Researcher: The target is a ribbon-helix-helix antitoxin protein from Bacteroidaceae.

Target sequence: MAKIIEYKTLKKRIVRAISKGNHSTKYIIEAVECELQYRDFCRAIAELQCEGIVSYSDELEGYYLTK

Starting nanobody, numbered sequentially like the target: DVQLQESGGGLVQAGGSLRLSCAASGSISSFNLLGWWRQAPGKEREFVARIFRDGDTLLADSVKGRFTISIDSAENTLALQMNRLKPEDTAVYYCFAVRRHLYWGQGTQVTVSS

Co-folded model of the target and the binder:
């Protein structure tokens, strides 16, 4: 059973997972181990996008660090 | 294809109020997150406020207690109520919306005179 990750920590782990080459939703969720927190993941990834940290690429079919 | 259009900007005296609106092509409820950024001349863009589909909001410290963000599903618009405006609030205000991608509006000018 995956442990519940505090929201601020979840955001940091998502950024780290993407920086390590995990781009798809599936791979990011697996790397972060947040399978039980899909709603929090969706909120976190949306916030990271509006903060200019993460973007979505149709070509990659996944997320990448904007800078 | 998503199109966002801001309205409600203008010139107002310090202490006054304005209400910005952002209209979306298609249903505004399709977005996970909507919000506002602003950019004053010669300054970096600045986060103002965001709202999740479920109504959970966050406002920047500089506008807390003065601004309110809301979604009007009946009008299919995002709104920013701006009260007790200060000259420091002078900026171009941009709405944004997120599904997979982040979408931006064209911006509306808000000018607060002292």
């Amino acid at each position: 059973m995956a442990k519940i990750i505090e929201y601020k920590t979840l955001k940091k782990r998502i950024v780290r997972a993407i920086s390590k080459g995990n781009h798809s939703t599936k791979y990011i969720i697996e790397a972060v181990e947040c399978e039980l927190q899909y709603r929090d993941f969706c909120r976190a990834i949306a916030e990271l996008q509006c903060e200019g940290i993460v973007s979505y690429s149709d070509e990659l079919e996944g997320y990448y660090l904007t800078k | 294809d998503v199109q966002l259009q801001e309205s409600g900007g203008g010139l107002v005296q310090a202490g006054g109020s304005l209400r910005l609106s952002c209209a979306a092509s298609g249903s505004i409820s399709s977005f996970n997150l909507l919000g506002w950024w602003r950019q004053a001349p010669g300054k970096e863009r600045e986060f103002v406020a965001r709202i999740f589909r479920d109504g959970d909001t966050l406002l920047a410290d500089s506008v807390k207690g003065r601004f309110t963000i809301s979604i009007d599903s009946a009008e299919n618009t995002l709104a920013l109520q701006m009260n007790r405006l200060k000259p420091e609030d002078t900026a171009v205000y941009y709405c944004f919306a997120v599904r997979r991608h982040l979408y931006w509006g064209q911006g509306t000018q808000v000018t607060v005179s002292s």

Modeller: All structures and changes in binding described here are predictions, not measurements.

Researcher: The first round makes three binder mutations: Leu33→Ser in CDR1, Asp56→Gln in CDR2 and Phe96→Leu in CDR3. Leu33 rests on the target's helical Ala46, Glu47 and Cys50, Asp56 forms a salt bridge with target Arg43, and Phe96 lies against Cys50.

Modeller: Computed binding goes down sharply, and no reliable pose emerges. Losing hydrophobic bulk and a charge pair together may be responsible. The starting design stays.

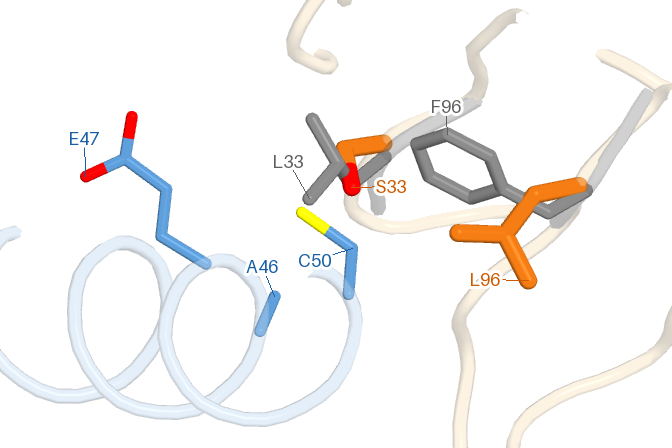
Leu33→Ser and Phe96→Leu, overlaid on the earlier pose by Ala46, Glu47 and Cys50, with old side chains gray, new ones orange and target residues blue. Only one of the repeated predictions is pictured each time, with dashes for its possible hydrogen bonds; the text goes by what most predictions agree on, which may be fewer bonds.

Researcher: What about Phe31→Leu, Phe52→Tyr and His101→Asn? Phe31 has no steady contact, Phe52 leans on target Arg43 and Glu47, and His101 touches target Tyr56 and hydrogen-bonds to Asp58.

Modeller: Predicted affinity is about level, so none is kept. Tyr52 adds a hydrogen bond to Glu47, Asn101 preserves histidine's contacts, and Leu31 stays uninvolved. The binder's Arg50 gains contacts while its framework Trp37 loses a hydrogen bond, so the effects may cancel.

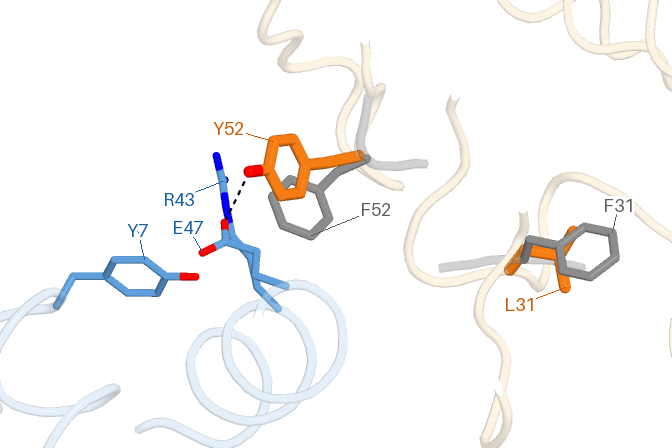
Phe52→Tyr and Phe31→Leu with target Tyr7, Arg43 and Glu47.

Researcher: And Leu102→Ile in CDR3, where leucine only grazes target Gln49 and Cys50?

Modeller: It outperforms the starting design in silico and becomes the best design so far. Ile102 settles against Cys50, probably because branching nearer the backbone fits this spot better.

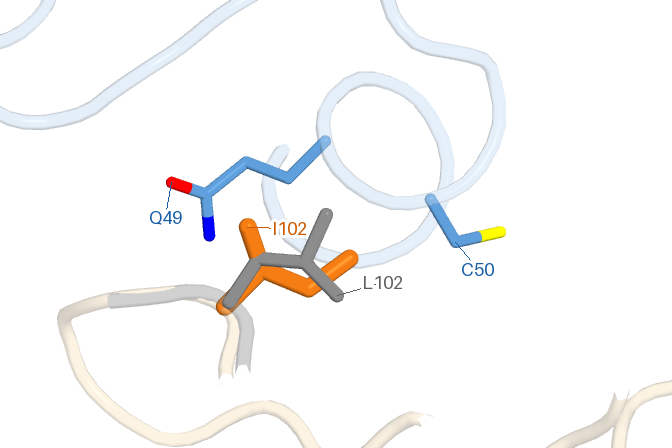
Leu102→Ile with target Gln49 and Cys50.

Researcher: On that background come Leu33→Ile, Phe52→Asn and Asp56→Thr. The old residues cover the target helix from Arg43 to Cys50, with Asp56 pairing with Arg43.

Modeller: Predicted affinity falls steeply, with no dependable pose, and the set is dropped. Removing both a ring and an acid beside Arg43 is a plausible cause.

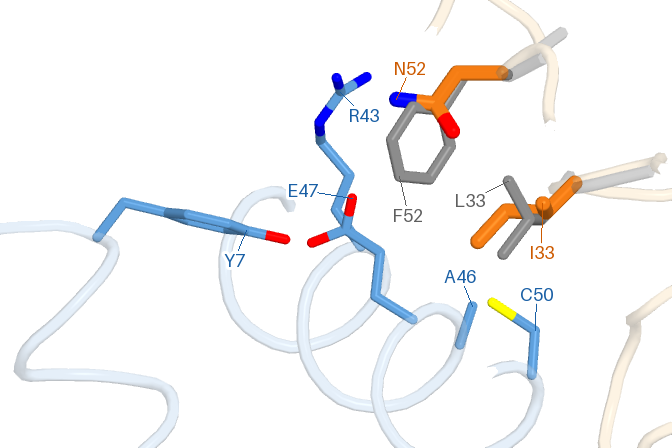
Leu33→Ile and Phe52→Asn, overlaid on the earlier pose with target Tyr7, Arg43, Ala46, Glu47 and Cys50.

Researcher: Next are Phe52→Tyr, Asp54→Glu and His101→Arg. Phe52 lies on target Arg43 and Glu47, Asp54 pairs with Arg39 and Arg43, and His101 meets Tyr56 and Asp58.

Modeller: This variant is predicted to bind more tightly, and all three carry forward. Tyr52 hydrogen-bonds to Glu47, Glu54 pairs with Arg43 alone, and Arg101 makes a salt bridge with Asp58 while still resting on Tyr56. CDR3 also gains backbone hydrogen bonds to target Gln49 and Tyr63. Since Tyr52 appeared earlier without a net gain, the new charge pair may matter, though no mutation is isolated.

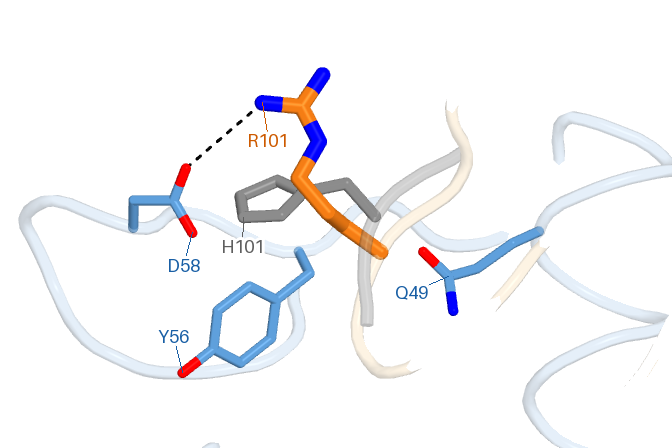
His101→Arg with target Gln49, Tyr56 and Asp58.

Researcher: What does Tyr52→Glu do, replacing the ring that sits on target Arg43 and bonds to Glu47?

Modeller: It is predicted to impair binding severely, leaving no credible pose, so Tyr52 stays. Glutamate might suit Arg43, but it likely sacrifices ring packing and repels Glu47.

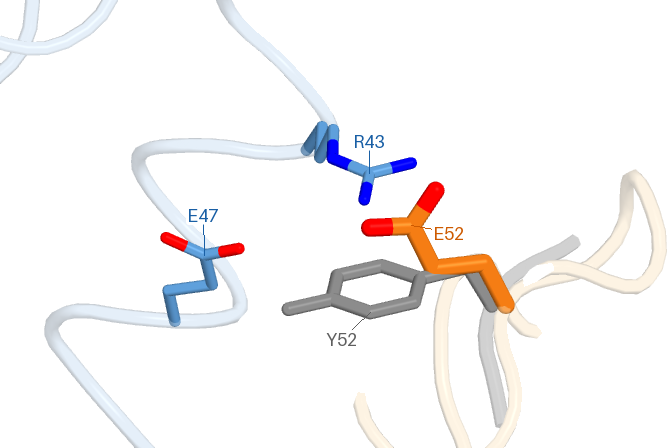
Tyr52→Glu, overlaid on the earlier pose with target Arg43 and Glu47.

Researcher: Take Arg100→Lys in CDR3. Arginine lies against target Tyr56 and makes backbone hydrogen bonds to Gln49 and Tyr63.

Modeller: Computed binding hardly moves, and arginine remains. Lysine makes the same contacts, which suggests the guanidinium group is dispensable.

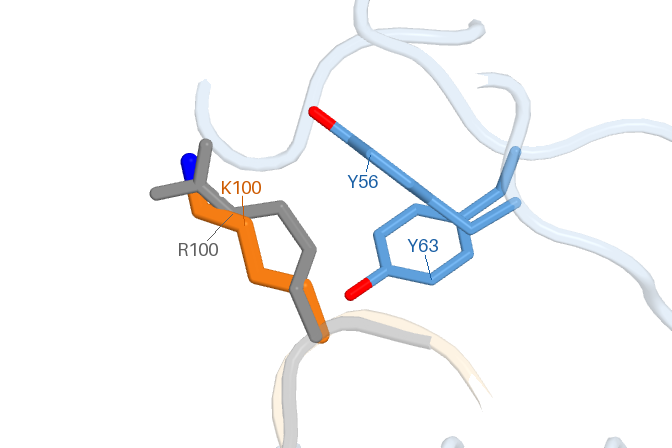
Arg100→Lys with target Tyr56 and Tyr63.

Researcher: Now Arg100→Lys comes with Leu33→Ile and Phe96→Asn. Arg100 has those same partners, Leu33 covers target Ala46, Glu47 and Cys50, and Phe96 touches Cys50.

Modeller: Predicted affinity rises, making this the best design so far. Ile33 keeps leucine's partners, Asn96 only brushes Cys50, and Lys100 loses the Tyr63 bond. The binder's Trp37 now presses on Cys50, perhaps helped by the room phenylalanine leaves. Other polar contacts disappear, though, so the contacts don't fully explain the gain.

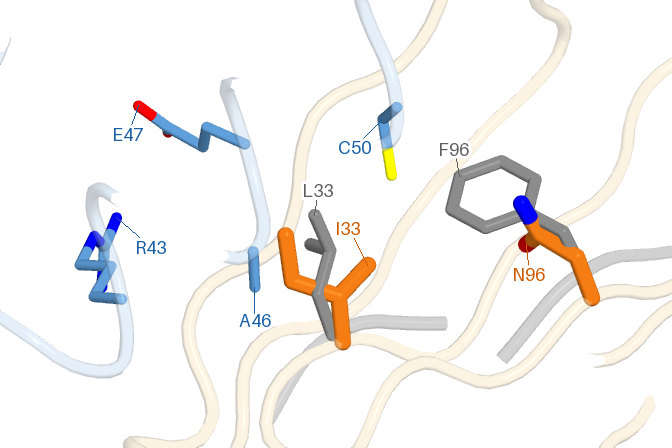
Leu33→Ile and Phe96→Asn with target Arg43, Ala46, Glu47 and Cys50.

Researcher: How about Asn32→Lys, Asp56→Trp and Ile102→Phe? Their present target partners are Cys42, Arg43 and Gln49, respectively.

Modeller: The variant underperforms badly in silico, has no trustworthy pose, and is discarded. Three larger side chains may crowd the interface, and tryptophan cannot replace the salt bridge to Arg43.

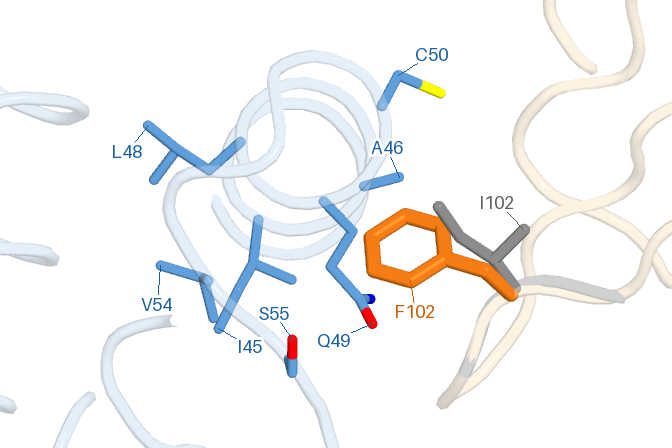
Ile102→Phe, overlaid on the earlier pose near target Ala46, Gln49 and Cys50.

Researcher: And Ile33→Asp alone, on the target's Ala46, Glu47 and Cys50 patch?

Modeller: Computed binding goes down a long way, and the pose becomes uncertain. Aspartate would probably bury a charge on a largely nonpolar patch, right beside the acidic Glu47. Ile33 stays.

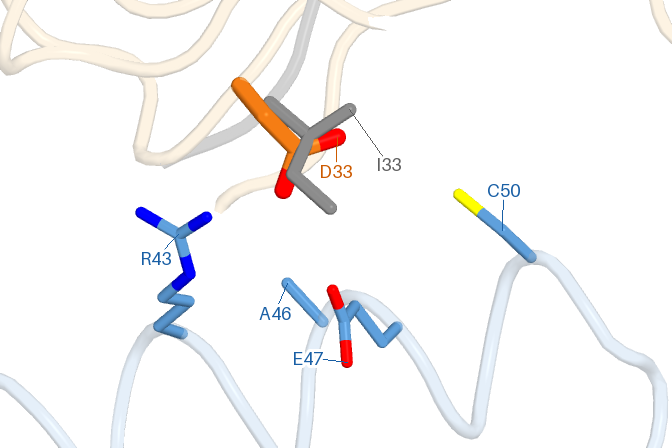
Ile33→Asp, overlaid on the earlier pose with target Arg43, Ala46, Glu47 and Cys50.

Researcher: Another round combines Arg50→Asn, Asp56→Asn and Val98→Ile. The binder's Arg50 skims target Glu47 and Cys50, Asp56 pairs with Arg43, and Val98 in CDR3 sits on Ala46.

Modeller: It is predicted to bind far more weakly, without a convincing pose, and is set aside. Neutralizing Asp56 or crowding Ala46 could each contribute.

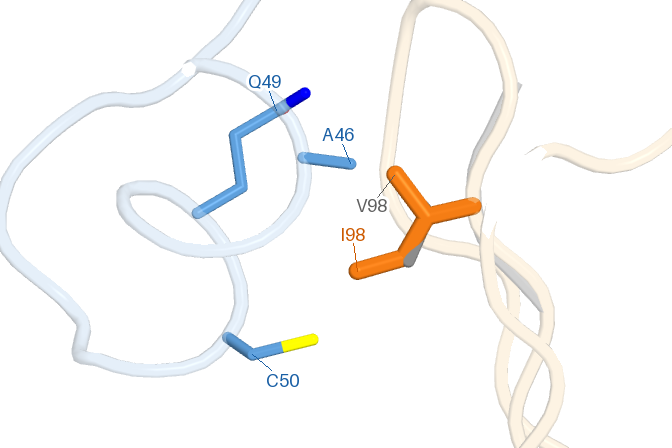
Val98→Ile, overlaid on the earlier pose with target Ala46, Gln49 and Cys50.

Researcher: What of Ile33→Phe, Val98→Ile and Arg101→Gly? Ile33 and Val98 share target Ala46, while Arg101 engages Tyr56 and Asp58.

Modeller: Predicted affinity falls heavily, no pose is dependable, and nothing is kept. Extra bulk may not fit against the helix, and glycine has no side chain to offer Asp58.

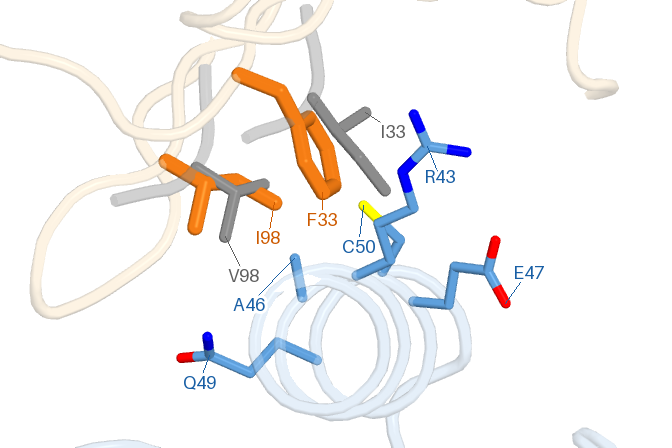
Ile33→Phe and Val98→Ile by target Ala46, Glu47 and Cys50.

Researcher: Suppose those positions, with the same starting contacts, get Ile33→Leu, Val98→Ile and Arg101→Asn.

Modeller: That also underperforms by a wide margin in silico and is dropped. Ile98 spreads onto target Gln49 and Cys50, while Leu33 misses Cys50. Asn101 hydrogen-bonds to Asp58 but loses the salt bridge and the Tyr56 packing. Leu33 and Asn101 were tolerated in earlier backgrounds, so suspicion falls on Ile98, without proof.

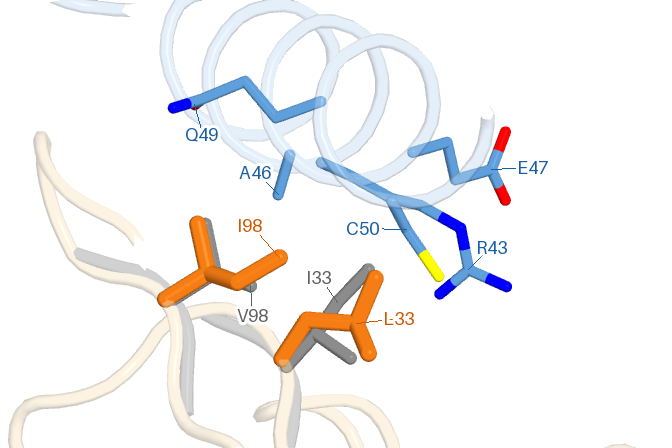
Ile33→Leu and Val98→Ile by target Ala46, Gln49 and Cys50.

Researcher: What happens with Val98→Phe by itself, facing target Ala46?

Modeller: Computed binding goes down drastically, with no reliable pose, so valine stays. The space over Ala46 is probably too shallow for a ring, consistent with the isoleucine variants.

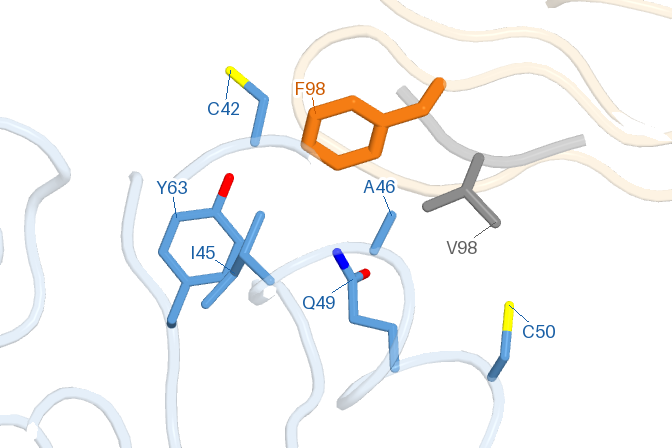
Val98→Phe near target Cys42, Ile45, Ala46, Gln49, Cys50 and Tyr63.

Researcher: Then consider Ile33→Met, Lys100→Arg and Arg101→Gly. Ile33 covers target Ala46, Glu47 and Cys50, Lys100 meets Gln49 and Tyr56, and Arg101 holds Tyr56 and Asp58.

Modeller: Together they are predicted to impair binding greatly, and none is adopted. Met33 misses Cys50, Gly101 gives up the salt bridge, and the binder's Asn32 and Tyr52 lose packing. Arg100 regains the Tyr63 bond and was interchangeable with lysine before, so the other mutations are likelier causes.

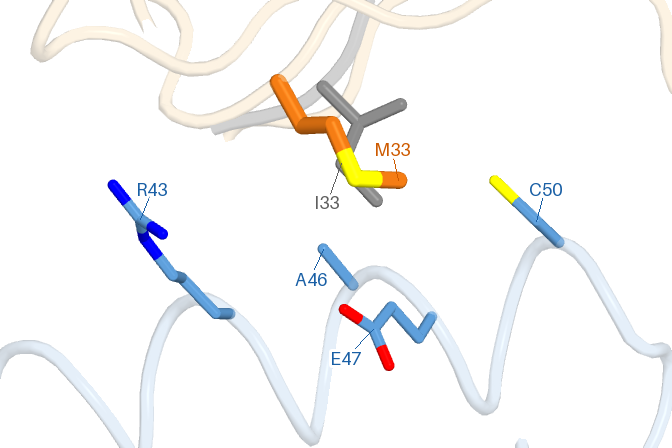
Ile33→Met with target Arg43, Ala46, Glu47 and Cys50.

Researcher: And Lys100→Tyr, where lysine lies on target Tyr56 and makes a backbone bond to Gln49?

Modeller: Predicted affinity is essentially unchanged, and Lys100 stays. Tyrosine keeps both contacts and adds a backbone bond to Tyr63. Positive charge seems unnecessary here.

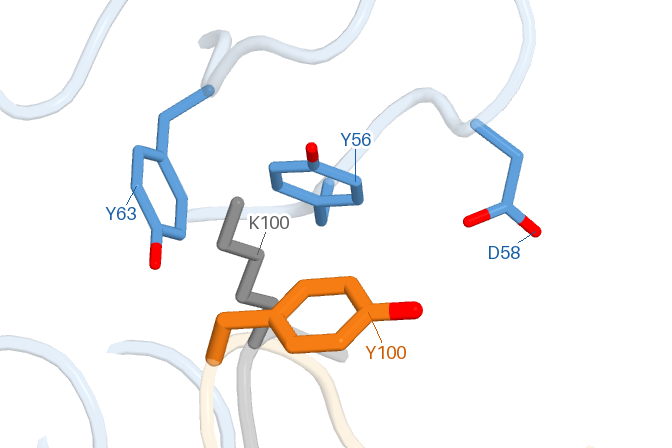
Lys100→Tyr with target Tyr56, Asp58 and Tyr63.

Researcher: What about Tyr52→Asn, replacing the ring against target Arg43 and Glu47?

Modeller: It is predicted to bind much more weakly, with no credible pose, and is not kept. Asparagine is uncharged, so losing the ring appears costly even without repulsion.

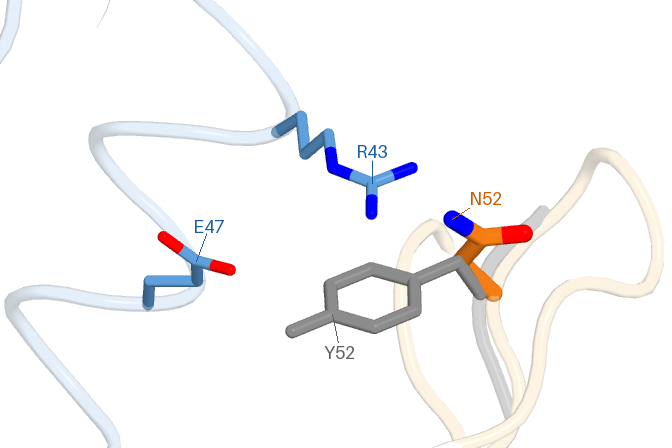
Tyr52→Asn, overlaid on the earlier pose with target Arg43 and Glu47.

Researcher: Which design comes out best overall?

Modeller: The one carrying Leu33→Ile, Phe52→Tyr, Asp54→Glu, Phe96→Asn, Arg100→Lys, His101→Arg and Leu102→Ile. Its predicted affinity is far above the start's, and its modelled interface is confident.

Final sequence: DVQLQESGGGLVQAGGSLRLSCAASGSISSFNILGWWRQAPGKEREFVARIYREGDTLLADSVKGRFTISIDSAENTLALQMNRLKPEDTAVYYCNAVRKRIYWGQGTQVTVSS

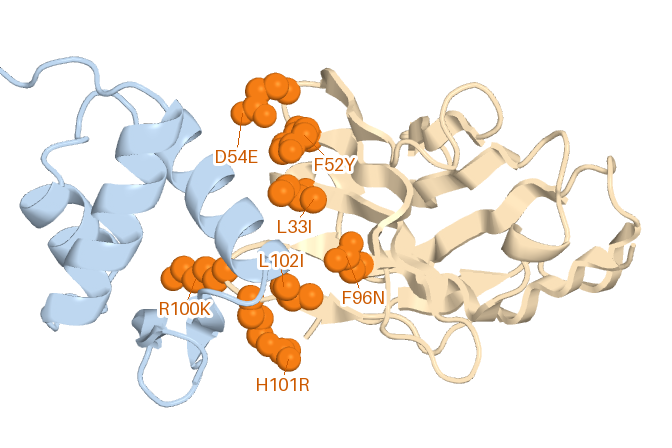
The final complex, with the target pale blue, the binder pale orange and the mutated side chains as orange spheres.

Researcher: So what does this target want from a binder?

Modeller: The predictions favor close nonpolar packing on the target's Ala46 and Cys50, flanked by complementary charges. On the binder, that means isoleucine or leucine at 33, a compact valine at 98, isoleucine at 102, and an aromatic ring at 52 across target Arg43 and Glu47. Acids at binder positions 54 and 56 pair with Arg43, and Arg101 pairs with target Asp58. Position 100 accepts arginine, lysine or tyrosine.

The predictions argue against an acid at 33, losing the ring at 52, and extra bulk at 98. Every variant replacing Asp56 or Arg101 also fares poorly, though always alongside other mutations.